The target is a UPF0033 domain-containing protein, or possibly one domain of it, with the sequence: MKEINVTGLQCTQAVMAVLRELMPMNDNEEIHVTYEEPNARRDIMALIKRRKYNLIKDDKKLLIISK

The starting design is an 89-residue minibinder: SKERLMAILESLEELFEKADEKKKKLISAVALALFGDPDEEVEKRLEKIRNEHLEGKARDILKKIIEAVKKEDEDELEDPVEELIEVLQ

Predicted starting complex, target first:
């Protein structure tokens, strides 16, 4: 399990940081992404869609993602 | 390839950190086009930056990026994005 908090990052930085952690992950691993801003959530969701990752959980300021 | 995309990602992160506001807007639009789900809004942002802010080699490279976005051809984005990274350094 990986954890990352992208609060305080600009939206583009948040997307790149999440992707940087996701790309080397194994298929069985999950990343827990804590965010604050609605725009960061929107852009991370677009990343999930583009890369065809799996959204495991979408809960108050938390996204759990796997490959 | 995965290794190539990772190298591009690392380069874009470094450039973004050091960039002025105009470069940040360019890098953001390119990153969304490459890694996110580009829509007409991202395409329009790229066209505006090309027309209003870029000249010479960088403008020609962005033209290639915009054409790849319009064709929805992800494979054609990596080369011109790498070229742009070199020019922006």

The site spans two helical stretches of the target. One offers the hydrophobic side chains of M16, L19 and M23, bordered by T12, Q13 and R20. The other, from R42 to R51, is rich in positive charge. The binder meets the first with helices 1 and 2, and the second with the end of helix 2, the following loop and E74 of helix 5.

All structures and affinity outcomes here are predictions, with no measurements behind them. Each variant is compared with the working design, the best one so far.

## Variant 1: L5A

Binder L5, in helix 1, lightly brushes target M23 and R51. Trimming it to alanine is expected to reduce affinity, and the swap is dropped. The variant cannot be placed reliably on the target. Leucine may fill space at the edge of the interface or support the binder's own helices in a way a methyl group cannot.

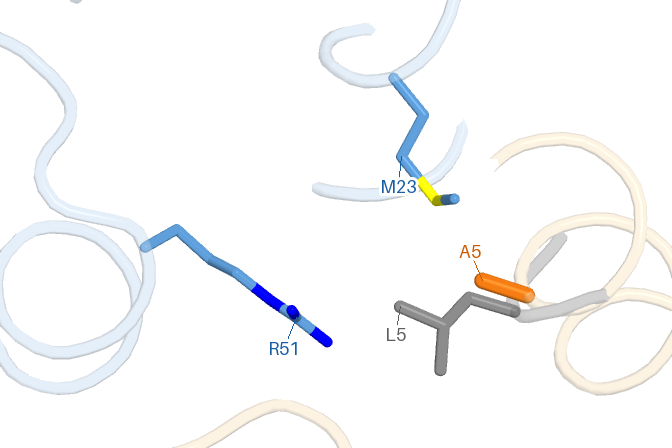
L5A beside target M23 and R51, with the old side chain gray, the new one orange and target residues blue. These views use one predicted model apiece and draw its polar contacts as dashes; some don't hold up in repeat predictions, and the text doesn't count them.

## Variant 2: A33D

In helix 2, the backbone of binder A33 forms a hydrogen bond with target R50. With aspartate here, predicted affinity falls, so alanine stays. D33 only grazes R50, without that bond or a salt bridge. A carboxylate is costly to remove from water, and this one may find too little compensation despite the positive charge nearby.

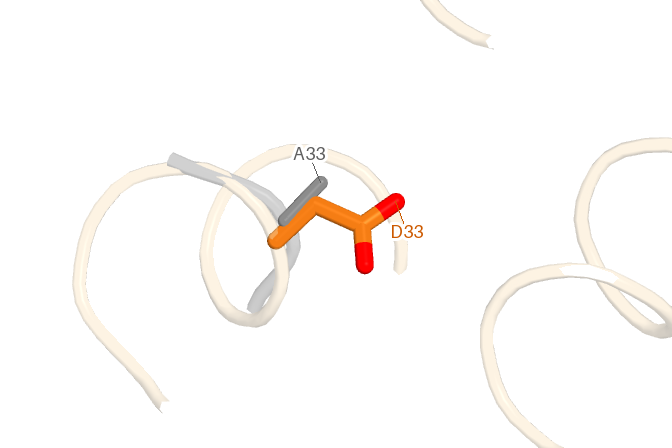
A33D, with no target residue close enough to be drawn.

## Variant 3: L9Y+L34I

Binder L9, in helix 1, rests against target M16, L19 and R20, while the backbone of binder L34, in helix 2, hydrogen-bonds to target R50. Predicted binding is essentially unchanged, and neither swap is kept. Y9 trades target M16 for M23, and I34 merely skims target R51. Elsewhere, binder E17 gains a salt bridge to target R20 as binder E10 stops leaning on it. The gains and losses may cancel.

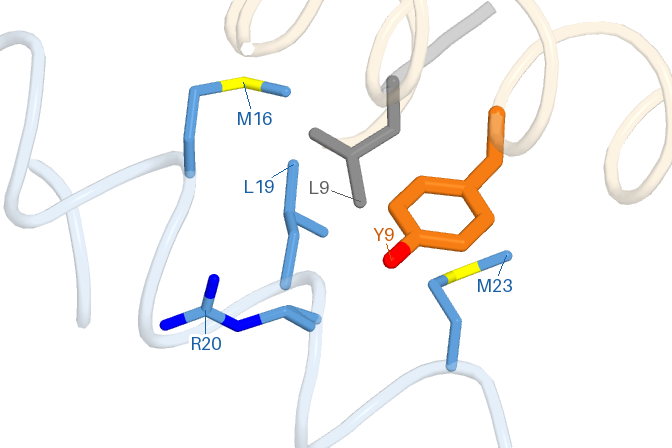
L9Y with target M16, L19, R20 and M23.

## Variant 4: E17D+F35M

Binder E17, in helix 1, has no steady partner on the target, whereas F35, in helix 2, lies against target L19. Computed binding goes down sharply, and the pair is discarded. No dependable model of the complex emerges. Replacing a rigid ring with flexible methionine plausibly loosens the hydrophobic packing, but aspartate is also a poorer helix former than glutamate, so either swap could contribute.

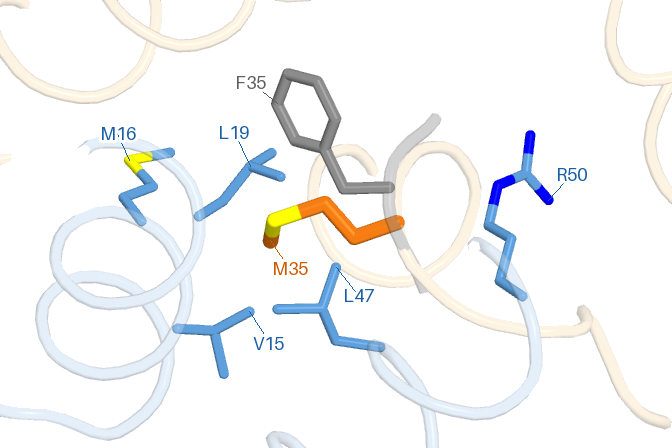
F35M among target V15, M16, L19, L47 and R50.

## Variant 5: G36D

Binder G36 begins the loop after helix 2, where its backbone hydrogen-bonds to target R50. Predicted affinity is far lower with aspartate, and glycine is retained. How the variant would sit on the target is uncertain. Glycine takes little room and allows backbone angles that other residues resist, so a side chain here probably crowds the target or distorts the turn.

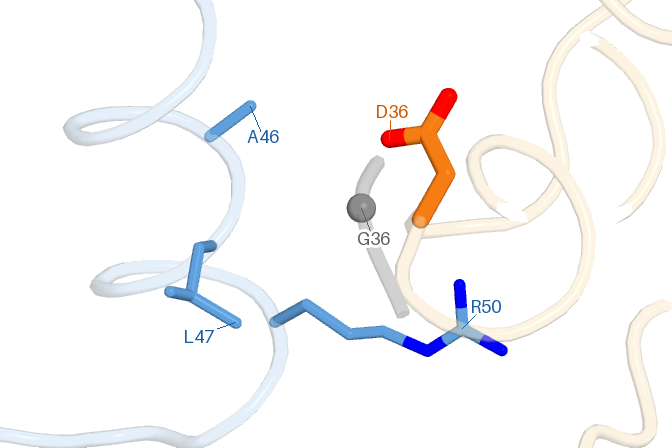
G36D laid onto the earlier design's pose, near target A46, L47 and R50.

## Variant 6: S28G+E74D

Binder S28, in helix 2, touches and hydrogen-bonds to target T12. Binder E74 lies along target R50 and forms salt bridges with R50 and R51. Shortening both leaves predicted affinity about level, and the working design stands. G28 hardly reaches T12, while D74 keeps the bridge to R50. The serine hydrogen bond and the bridge to R51 therefore appear dispensable.

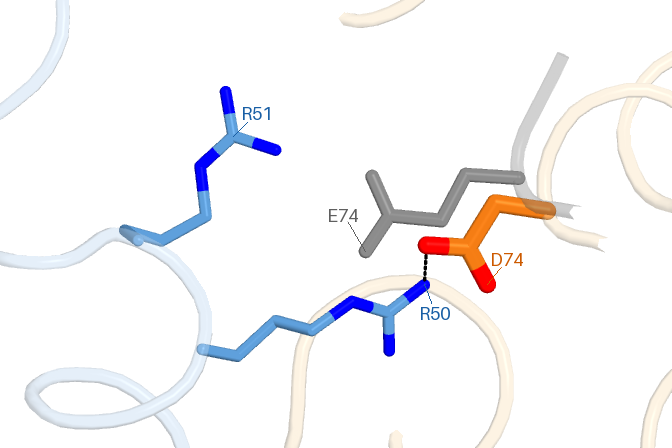
E74D with target R50 and R51.

## Variant 7: F16S+E17T

In helix 1, binder F16 covers target Q10, Q13 and M16, and its neighbor E17 makes no lasting contact. These swaps are expected to reduce affinity greatly and are set aside. The variant has no well-defined bound position. Losing the broad aromatic surface is the likeliest cause, although β-branched threonine could also weaken the helix.

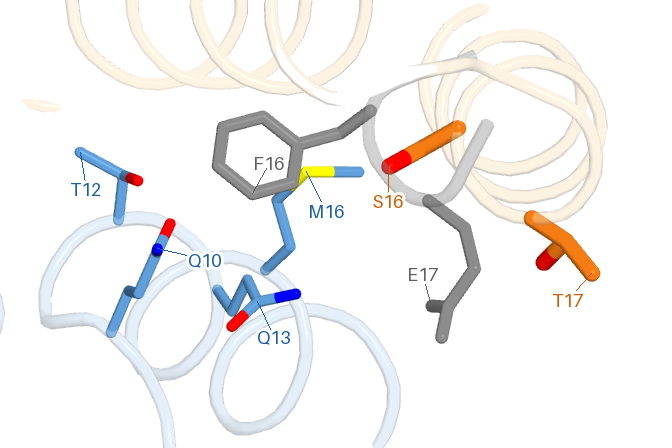
F16S+E17T facing target Q10, T12, Q13 and M16.

## Variant 8: E17L

Binder E17, which lacks a steady target contact, now changes alone. Computed binding hardly moves, so glutamate remains. L17 makes only glancing contact with target Q13. The negative charge seems unnecessary here, which points toward the phenylalanine swaps in variants 4 and 7. The evidence is incomplete, because leucine suits a helix better than aspartate or threonine does.

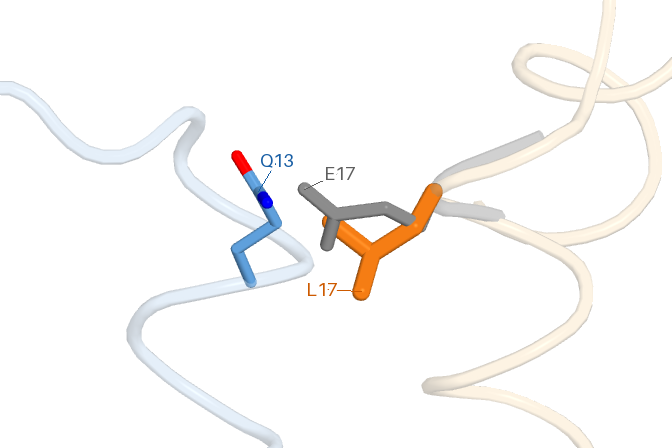
E17L near target Q13.

## Variant 9: L9F+E13M

Binder L9 contacts target M16, L19 and R20. One turn along helix 1, E13 touches target M16 and forms a salt bridge with R20. Predicted affinity stays about the same, and the pair is not adopted. The binder shifts, bringing F9 against target L19, R20 and M23, and M13 against M16, L19 and R20. Binder E17 now pairs with R20, while binder K2 and E10 lose packing. This surface seems to accept other hydrophobic arrangements without necessarily rewarding them.

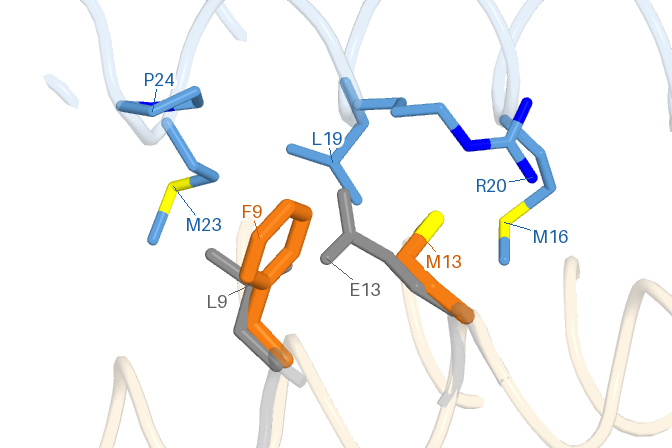
L9F+E13M, with the old binder laid onto the new pose, near target M16, L19, R20, M23 and P24.

## Variant 10: L34Y

Binder L34, near the end of helix 2, meets target R50 through a backbone hydrogen bond. With tyrosine, predicted affinity rises, and L34Y joins the working design.

The backbone bond now goes to target R51. Binder L5 also settles against R51, and binder F35 reaches target M16. In exchange, binder K2 and E10 lose packing and A33 loses its bond to target R50. Since Y34 interacts through its backbone, the ring probably helps indirectly, by adjusting how neighboring hydrophobic residues sit on the target.

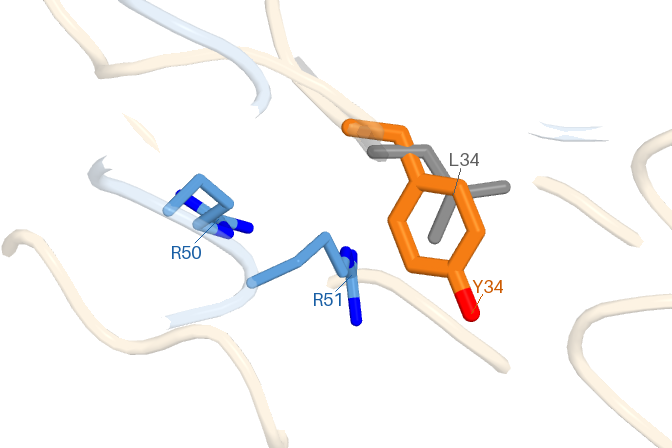
L34Y with target R50 and R51.

## Variant 11: F16Y

The ring of binder F16 lies over target Q10, Q13 and M16. Adding a hydroxyl makes no appreciable difference to predicted binding, and phenylalanine stays. Y16 holds on to Q13 and M16 but gives up Q10. Set beside the serine variant, this suggests that the aromatic ring is the useful feature.

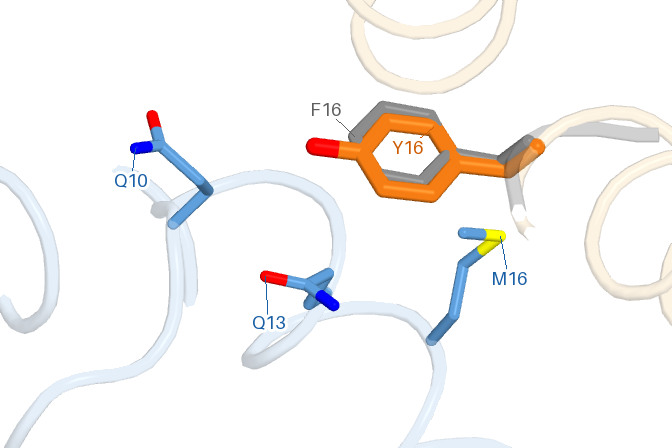
F16Y against target Q10, Q13 and M16.

## Variant 12: L12R+D37W

Binder L12, in helix 1, just grazes target M16. In the loop, binder D37 touches target A46 and K49 and forms a salt bridge with the lysine. Predicted affinity falls steeply, and both swaps are rejected. With no trustworthy model of the complex, the cause stays open. Arginine may put charge into a hydrophobic environment, while tryptophan removes the salt bridge and may overfill the space by the loop.

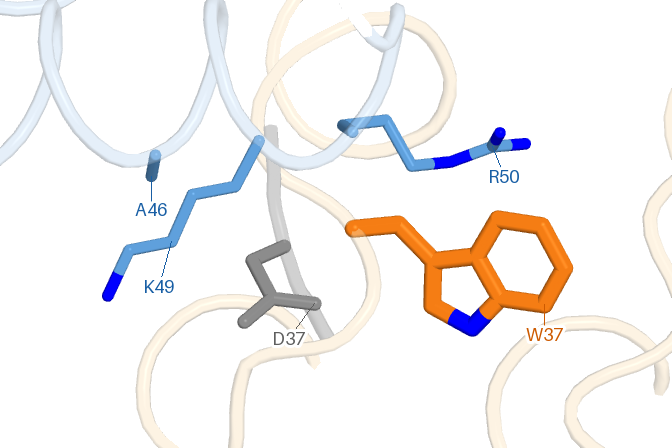
D37W beside target A46, K49 and R50.

## Variant 13: K25N

Binder K25 sits in helix 2 without a persistent target contact. Computed binding is about the same with asparagine, and the swap is not carried forward. N25 finds no steady partner either, which likely explains why the loss of length and charge matters so little.

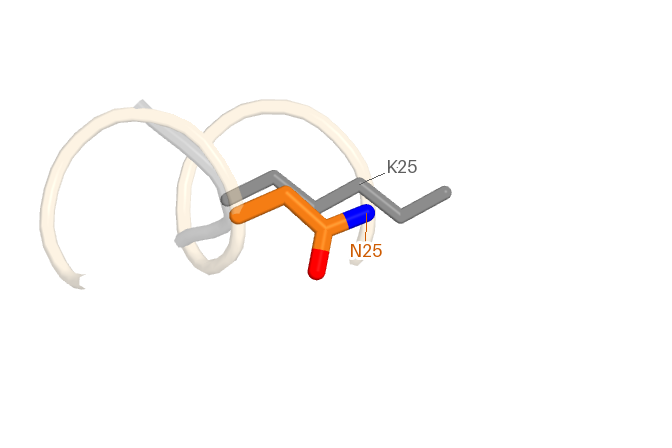
K25N, with no target residue near enough to be drawn.

## Variant 14: S28Y

The small side chain of binder S28 nestles against target T12 and hydrogen-bonds to it. Tyrosine is expected to reduce affinity severely, so serine is kept. Y28 still touches T12 without the hydrogen bond, and binder A33 regains its backbone bond to target R50. Glycine also gives up the T12 bond in variant 6 at no evident cost, so excess bulk is the better explanation.

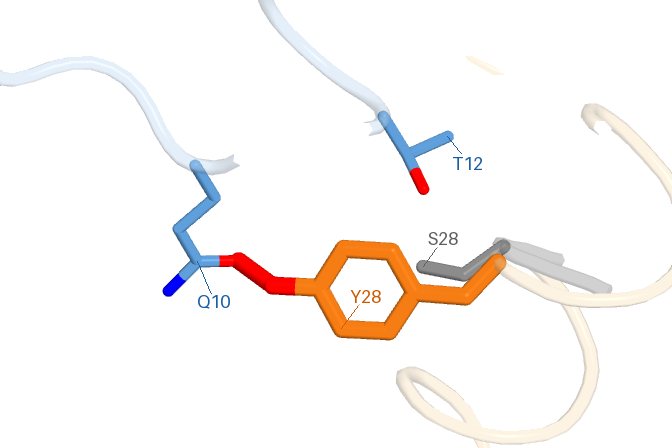
S28Y near target Q10 and T12.

## Variant 15: M6L+F35D

Binder M6, in helix 1, leans on target M23, and binder F35 on target M16 and L19. Computed binding goes down by a wide margin, and the working design stays as it is. The variant yields no reliable bound arrangement. M6L is chemically mild, whereas F35D points a charge at a hydrophobic patch, making it the likelier cause, though the two are not tested separately.

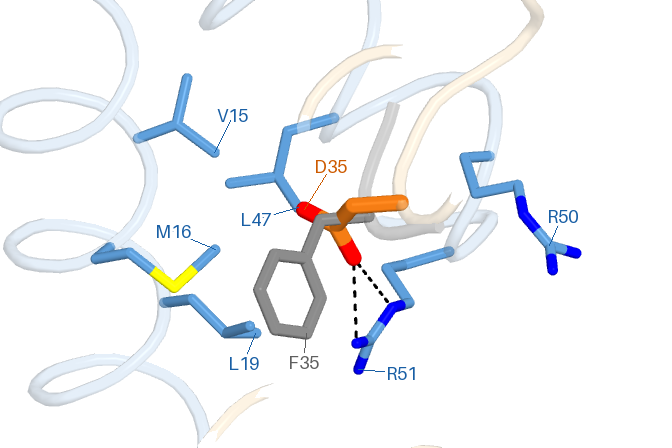
F35D among target V15, M16, L19, L47, R50 and R51.

## Variant 16: F35W

Here binder F35, in contact with target M16 and L19, is exchanged for a larger aromatic residue. Predicted affinity is much lower, and phenylalanine remains. W35 touches the same residues, and binder K2 and F16 even gain contacts, although binder L5 loses its packing against target R51. These changes do not explain so large a drop. The indole may simply fit poorly in a space suited to a phenyl ring.

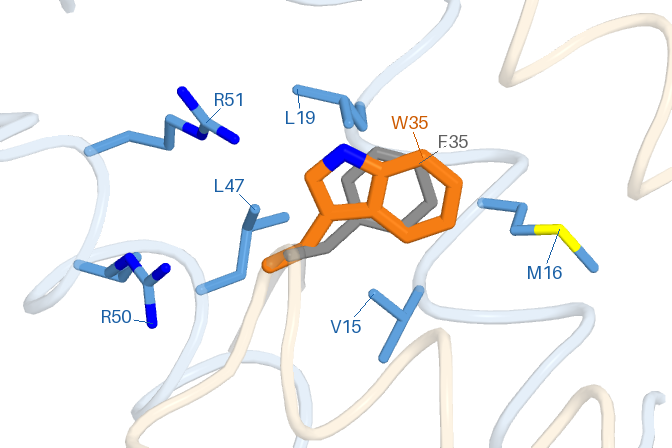
F35W among target V15, M16, L19, L47, R50 and R51.

## Variant 17: E13L+D37E

Binder E13 touches target M16 and pairs with target R20, while binder D37 lies against target A46 and K49 and pairs with the latter. Together the swaps are expected to enhance affinity, and both enter the working design alongside L34Y.

L13 rests on M16 and R20. E37 still touches A46 and K49, and its backbone now hydrogen-bonds to that of A46. Neither keeps its old salt bridge. Along helix 1, binder M6 reaches target P24, L9 trades target M16 and R20 for M23, and F16 trades target Q10 for T12. Better hydrophobic cover of M16, a better-seated loop or both could be responsible, and neither swap can be credited alone.

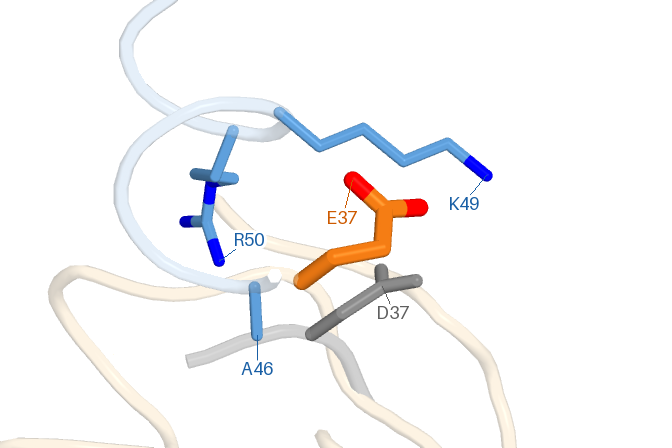
D37E beside target A46, K49 and R50.

## Variant 18: S28G+E74D

This pair returns in a new setting, where binder S28 touches target T12 and M16, and binder E74 lies along target R50 and forms a salt bridge with it. Predicted binding is again about unchanged, and the swaps are left out. G28 only skims target T12, V15 and M16, binder A31 loses its packing against M16, and D74 preserves the bridge. The lost packing apparently contributes little.

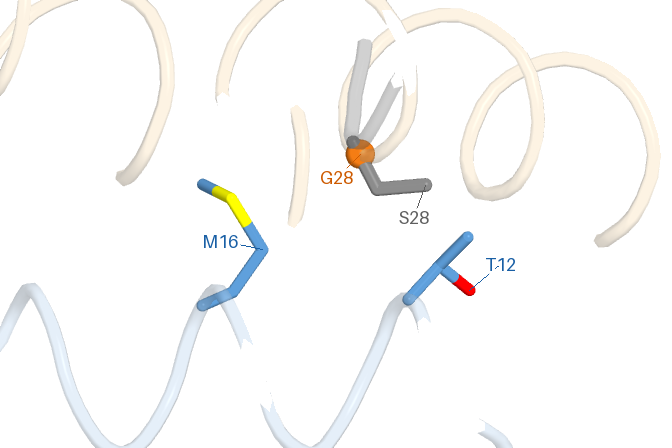
S28G near target T12 and M16.

## Variant 19: F16Y+K25N

Binder F16 now covers target T12, Q13 and M16, and binder K25 makes faint contact with T12. Predicted affinity falls, so neither swap is kept. Y16 retains Q13 and M16 but loses T12, and N25 hydrogen-bonds to target Q10 and Q13. Binder R45 comes against T12, while binder M6 loses its packing against target P24.

Each swap alone is neutral in the previous working design, so the penalty may arise from their combination or from the changed setting. The new hydrogen bonds perhaps fail to repay the disturbed packing.

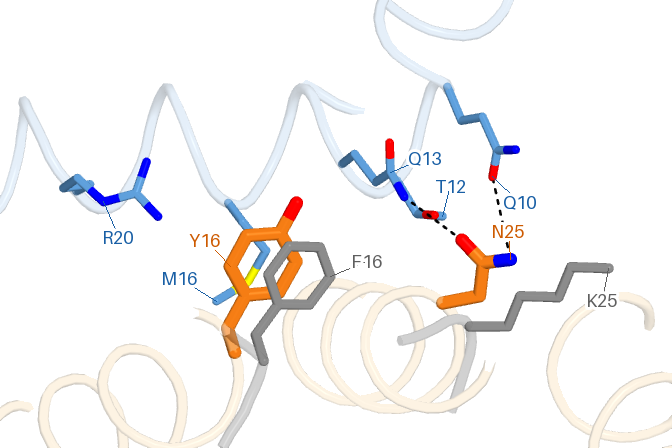
F16Y+K25N with target Q10, T12, Q13, M16 and R20.

## The final design

The best design overall carries E13L+L34Y+D37E, and its predicted affinity is far higher than that of the start. Its sequence is: SKERLMAILESLLELFEKADEKKKKLISAVALAYFGEPDEEVEKRLEKIRNEHLEGKARDILKKIIEAVKKEDEDELEDPVEELIEVLQ

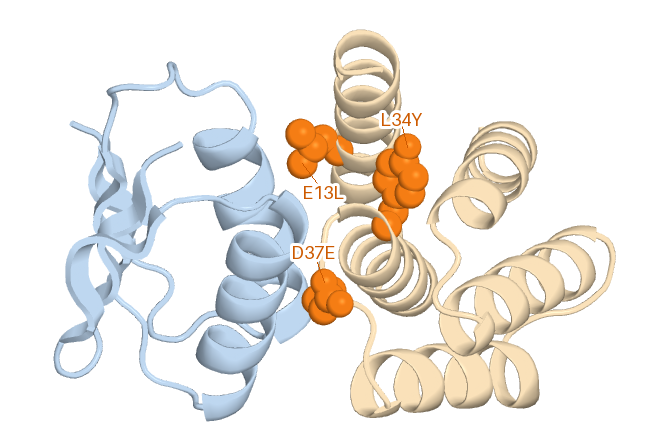
The whole final complex, with the target pale blue, the binder pale orange and side chains that differ from the start as orange spheres.

## What the target wants

The predictions favor a closely fitted hydrophobic face over target M16, L19 and M23, supplied by binder M6, L9, L13, F16, A31 and F35. Position 35 looks especially demanding, since every variant that replaces its phenylalanine has much lower predicted affinity. Position 16 appears to need an aromatic ring, with phenylalanine the safer choice, while position 9 accepts leucine or, in the pairs tried, an aromatic residue. Position 28, against target T12, should stay small.

Along the target's basic helix, the predictions favor leucine at binder position 5 against target R51, tyrosine at 34 and glycine at 36. Glutamate at 37, which meets target A46 and K49, is favored in combination with leucine at 13. Binder D39 and R45 form salt bridges with target R42 and D43, respectively, though their importance is untested. Either acidic residue at binder position 74 can pair with target R50.

The changes to avoid are extra bulk at binder positions 28 and 35, small side chains at 5 and probably 16, and the pairs L12R+D37W and F16Y+K25N. Nearby positive charge is also not reason enough to add an acid, because aspartate at binder position 33 or 36 is expected to reduce affinity even with target R50 close by.